Student: The target is a PABS domain-containing protein from Actinomycetaceae.

Target sequence: MSRKTARGSEFFEIPSGKVEIRWDGALATLYLNGIESSCTNVDDPTSLEFEYMQHATCALDCVIDEAAPVRALHLGGAGCTLPLAWSYLRPKSKQTAVEIDPDLPDLARRVFDLPKSPALSIRIGDGREVMSSFRDSTFNVIVRDTFANGQVPAHLATLECAKIAREKLKDGGLYILNSAHGGDSDARAEIAAISEVFGQVMSIQDPKVGRSGRRGNIIVIGYVGADYPVEDLDRALRRLPLPARVTHGANLTKWRAGTPALRDADIGYKETGAS

Starting minibinder sequence: GIELLDMHYEAFGVGTQLYRIYYVYVFYEGRPRRYRLRLIADPDRTVDDVLEFLRRWIEYRRDFHDRLHGRRRR

Tutor: Every structure and binding effect we discuss is computed, and none is measured.

Student: What does the binder change R56D do?

Tutor: R56, in the binder's helix, hydrogen-bonds to the target backbone at R238 and L240 and rests on P241. The candidate scores far below the starting design, which remains our template, the best design so far. No reliable binding pose emerges. Aspartate is short and cannot donate those hydrogen bonds, which probably matters.

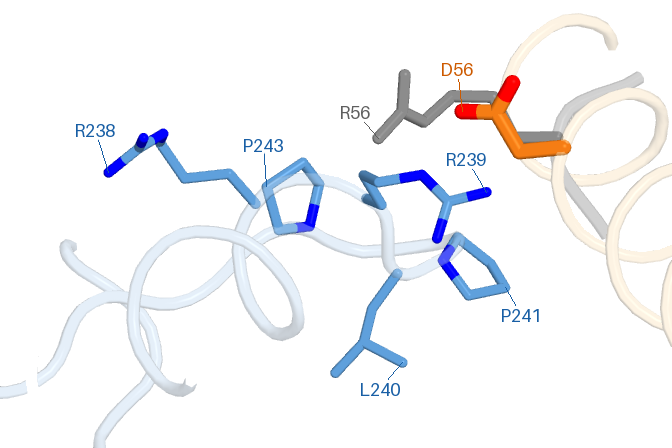
R56D overlaid on the template's pose near target R238 to P241, with the old side chain gray, the new one orange and target residues blue. Only one of the repeated predictions is pictured each time, with dashes for its possible hydrogen bonds; the text follows the consensus of the predictions, so the two can differ.

Student: How about W57I+R67K?

Tutor: In the same helix, W57 touches target P241, while R67 forms salt bridges with target D61 and E66. This pair scores far below the template and cannot be placed with confidence. Lysine keeps the charge but has less reach, and isoleucine offers less surface than tryptophan. Either could be responsible.

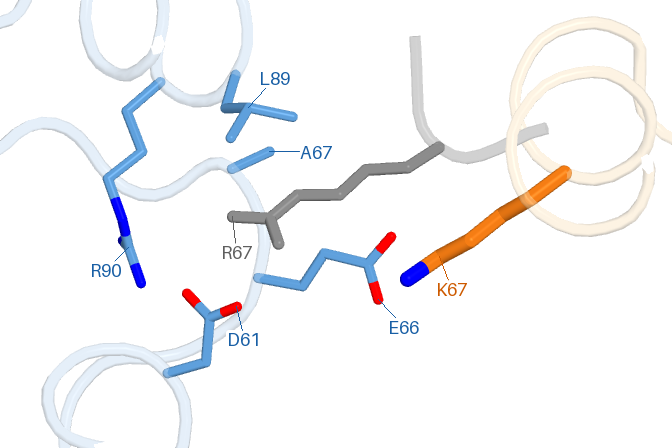
R67K overlaid on the template's pose, near target D61, E66, L89 and R90.

Student: And D42L+R61P?

Tutor: Binder loop residue D42 has no steady partner, whereas R61 pairs with target D44 and hydrogen-bonds to T46. The result scores far below the template, with no dependable pose. Proline removes those polar groups and may distort the helix, though its effect is not isolated.

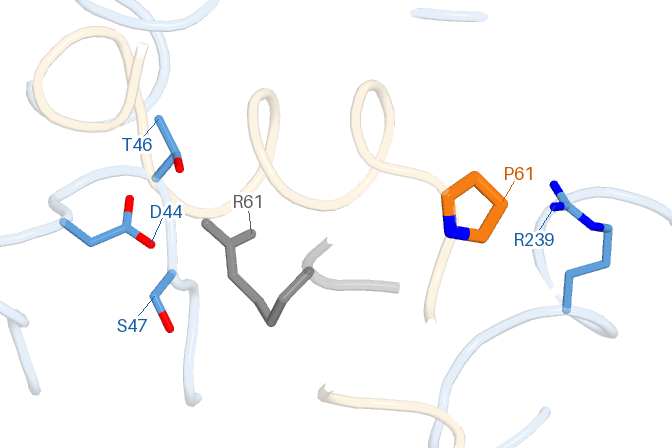
R61P overlaid on the template's pose, near target D44, T46 and S47.

Student: What happens with R67Y?

Tutor: Besides bridging target D61 and E66, R67 lies against L89. Tyrosine here scores far below the template, and the pose is uncertain. A neutral ring presumably cannot replace a positive charge between two acids.

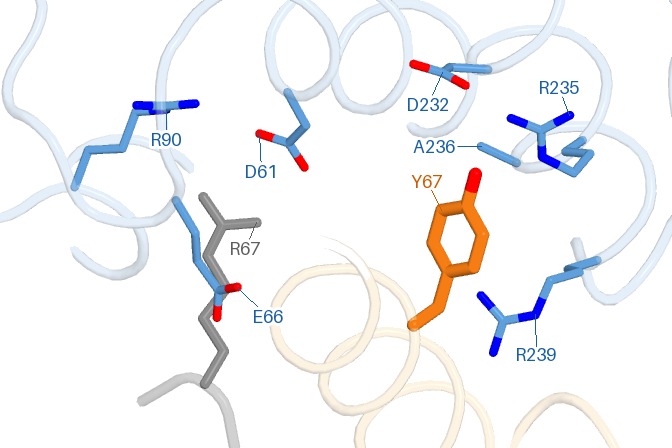
R67Y overlaid on the template's pose, with target residues including D61, E66 and R90.

Student: What about G13D?

Tutor: G13, in the binder's first strand, makes no lasting target contact. This candidate scores far above the template and takes its place. D13 forms a salt bridge with target R215, the binder's G15 backbone bonds to that same arginine, and binder T16 meets target F147 and A180. The new charge may draw this loop into place, outweighing the bonds that binder R61 loses to target D44 and T46.

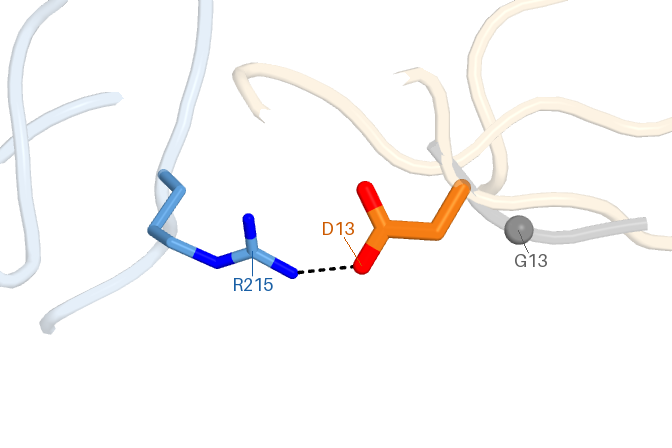
G13D beside target R215.

Student: How does F12M fare?

Tutor: Binder F12 leans on target E36. Methionine scores about level with the template and is not kept. It touches target Y31 as well as E36, so it seems an adequate substitute for the ring, without a net advantage.

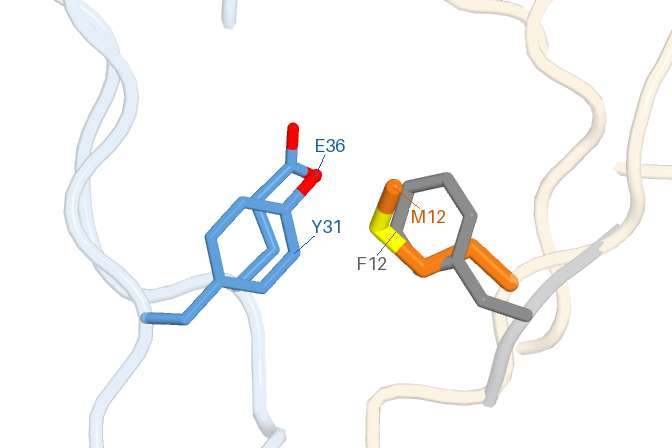
F12M with target Y31 and E36.

Student: And I40P?

Tutor: I40, in the binder's third strand, only grazes target E51, D206 and L242. With proline the design scores above the template, so the change is carried forward. P40 sits against target L242. Binder D13 trades its R215 salt bridge for contact with target I35 and a backbone hydrogen bond to E36. Proline's rigid ring may favor a shape that fits better.

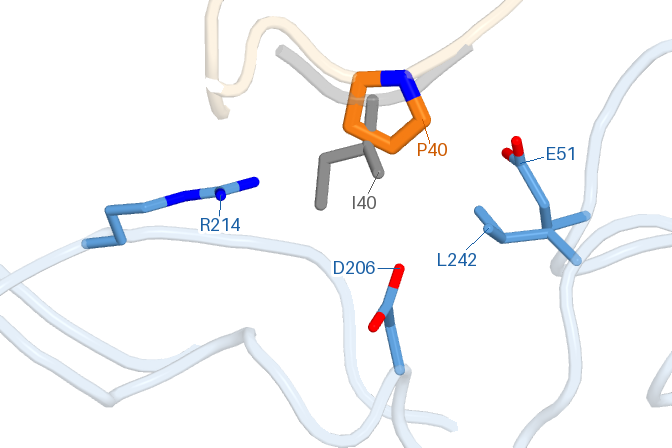
I40P among target E51, D206, R214 and L242.

Student: What comes of A41S+R56E?

Tutor: Binder A41 brushes target R214, and R56 now bonds to the target backbone at R238, L240 and P241. Together the changes score below the template. S41 remains peripheral, while E56 touches P241 but makes none of those hydrogen bonds. As with R56D, an acid probably suits backbone carbonyls poorly, although A41S may contribute.

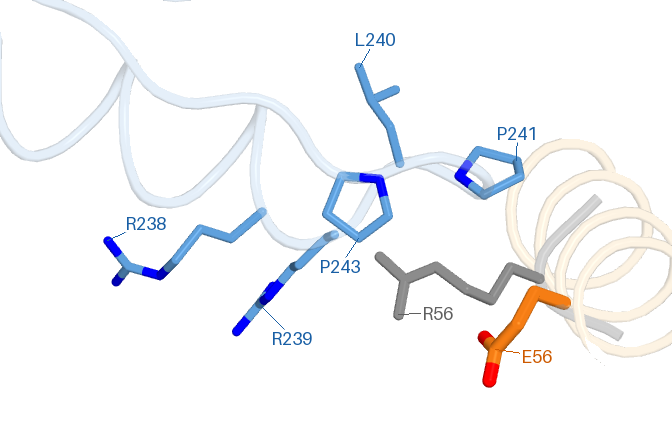
R56E beside target R238 to P241 and P243.

Student: What about F53Y+L68V?

Tutor: On the binder's helix, F53 covers target P241 and L242, and L68 contacts target T46 and L89. The candidate scores about the same as the template, which stays. Y53 keeps both partners, while the shorter V68 hardly reaches the target. Both positions appear to have some latitude, unless the effects cancel.

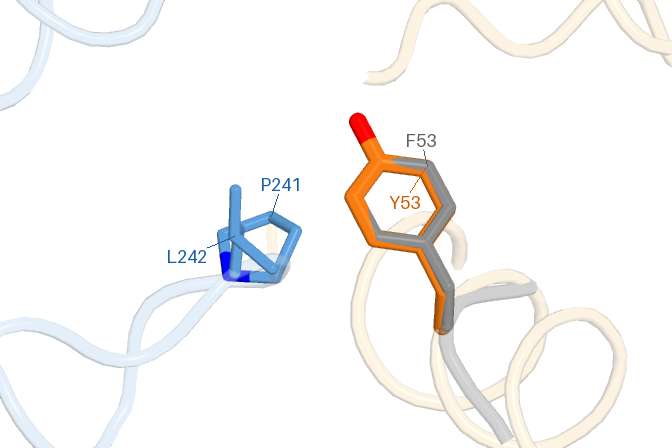
F53Y with target P241 and L242.

Student: What does R34M do?

Tutor: R34, on the binder's third strand, forms a salt bridge with target D24. Methionine scores far below the template. It finds no steady partner, and binder F12 and D13 lose contacts with target I35 and E36. The charge pair may help position the whole sheet.

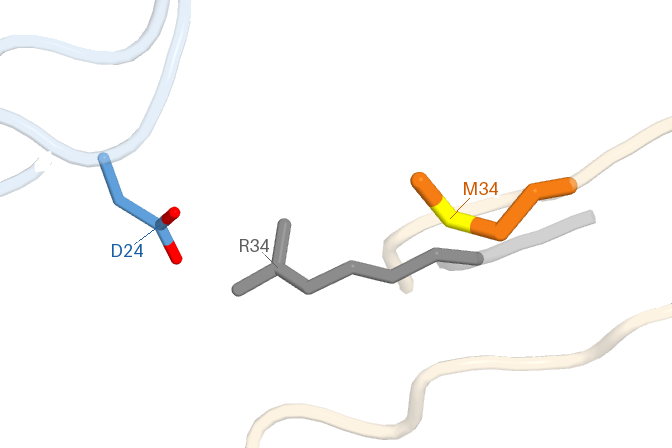
R34M near target D24.

Student: And R34F?

Tutor: This replaces the same partner of target D24 with an aromatic ring. It too scores far below the template. F34 makes no consistent contact, and the same first-strand contacts disappear, suggesting that hydrophobic bulk cannot stand in for the charge.

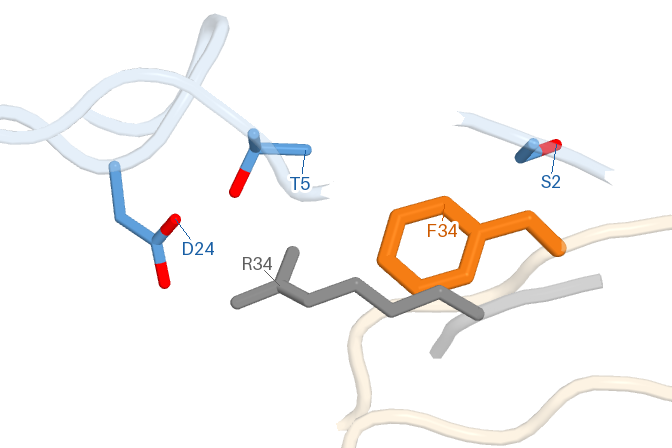
R34F with target S2, T5 and D24.

Student: How about R38N?

Tutor: Binder R38 bridges target E36 and E51 and lies along E49 and F50. The candidate scores below the template. Of those partners, N38 retains only F50. It is probably too short, as well as uncharged, to engage both acids.

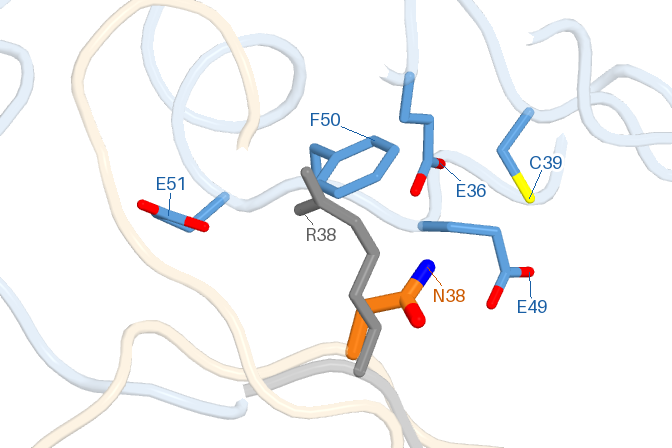
R38N among target E36, E49, F50 and E51.

Student: What happens with F12N+R34I?

Tutor: In the template, F12 touches target E36 and R34 pairs with target D24. This combination scores far below it. N12 scarcely reaches E36, and I34 has no stable contact. That fits the other replacements of R34, but F12N may share the blame.

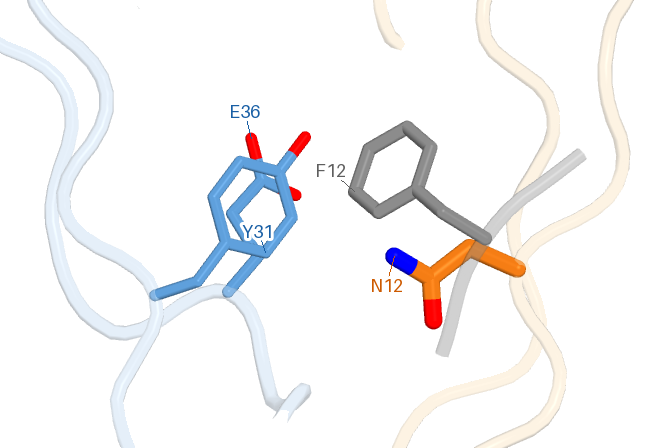
F12N near target Y31 and E36.

Student: And F64M?

Tutor: F64, in the binder's helix, rests against target L89. Methionine scores above the template and is adopted. M64 itself only skims target T46 and L89, so its own contacts do not explain the gain. Elsewhere, binder R36 gains a salt bridge to target E49, W57 meets target L48, and R61 bonds to target S47. A flexible side chain may let the helix settle differently.

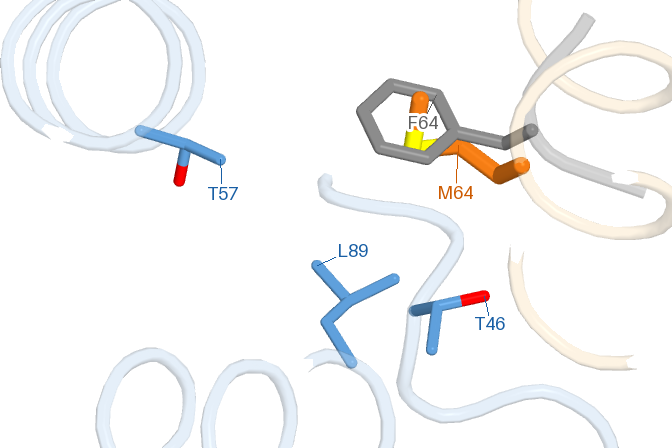
F64M with target T46, T57 and L89.

Student: What about D13F+R36Y?

Tutor: Binder D13 touches target I35 and shares a backbone hydrogen bond with E36. Binder R36 lies on target D24 and L27 and pairs with E49. The two changes score far below the template. F13 makes only glancing contact, and Y36 keeps the packing but loses the salt bridge. Removing either charge could account for the drop.

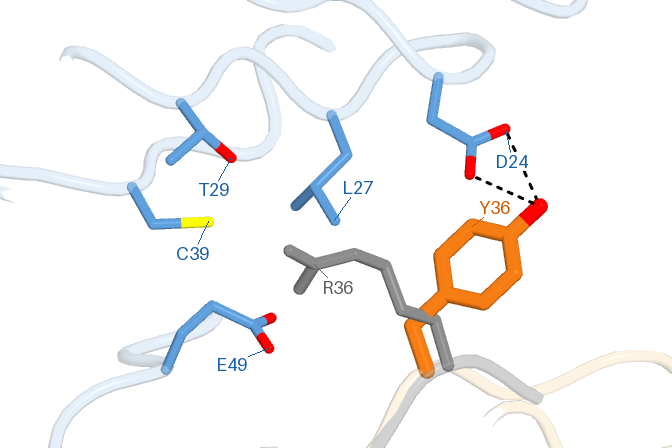
R36Y with target residues including D24, L27 and E49.

Student: How does Y19I+L68A fare?

Tutor: Y19, in the binder's second strand, hydrogen-bonds to target E51, and L68 now touches target Y88. The candidate scores above the template and replaces it. I19 just brushes target E36, and A68 still meets Y88. Binder D13 regains its salt bridge to target R215, while T16 and Q17 gain hydrogen bonds to target G216 and N217, respectively. Smaller side chains may let the binder's loop seat better, but neither change can be credited alone.

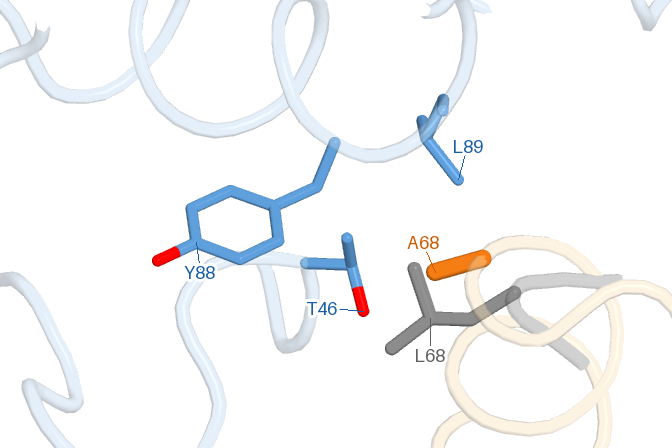
L68A near target T46, Y88 and L89.

Student: Which design is best overall?

Tutor: The one carrying G13D+Y19I+I40P+F64M+L68A. It scores far above the start, and its interface is predicted with confidence.

Its sequence: GIELLDMHYEAFDVGTQLIRIYYVYVFYEGRPRRYRLRLPADPDRTVDDVLEFLRRWIEYRRDMHDRAHGRRRR

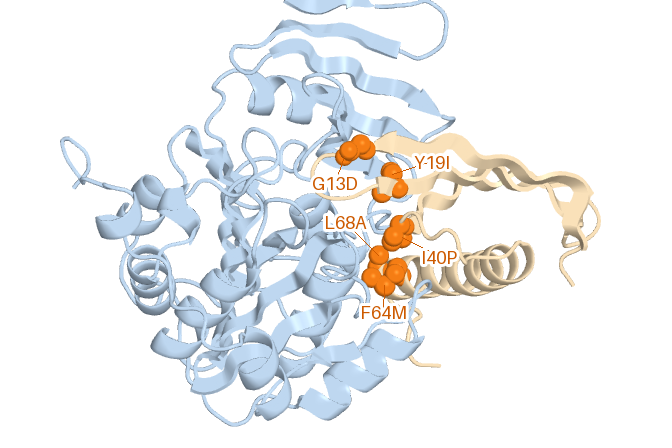
The final complex, with the target pale blue, the binder pale orange and side chains that differ from the start as orange spheres.

Student: So what does this target want from a binder?

Tutor: The predictions favor arginines facing the target's acids: binder R34 at target D24, R38 between E36 and E51, and R67 by D61 and E66. Single changes support each of these. Binder R36 at target E49 and R61 at target D44 fit the pattern, though they are changed only in pairs. Position 56 also favors arginine, apparently to donate hydrogen bonds to the target backbone from R238 to L240.

Aspartate is favored at binder position 13, near target R215, with the following loop bonding along target R215 to N217. In the modelled complex, the binder's aromatic F53, W57 and Y60 surround target P241, and P40 meets target L242. Methionine is preferred to phenylalanine at binder position 64, and smaller residues at 19 and 68 are favored together.

The predictions argue against an acid at binder position 56, hydrophobic residues at 34, asparagine at 38, tyrosine at 67 and, less certainly, proline within the helix.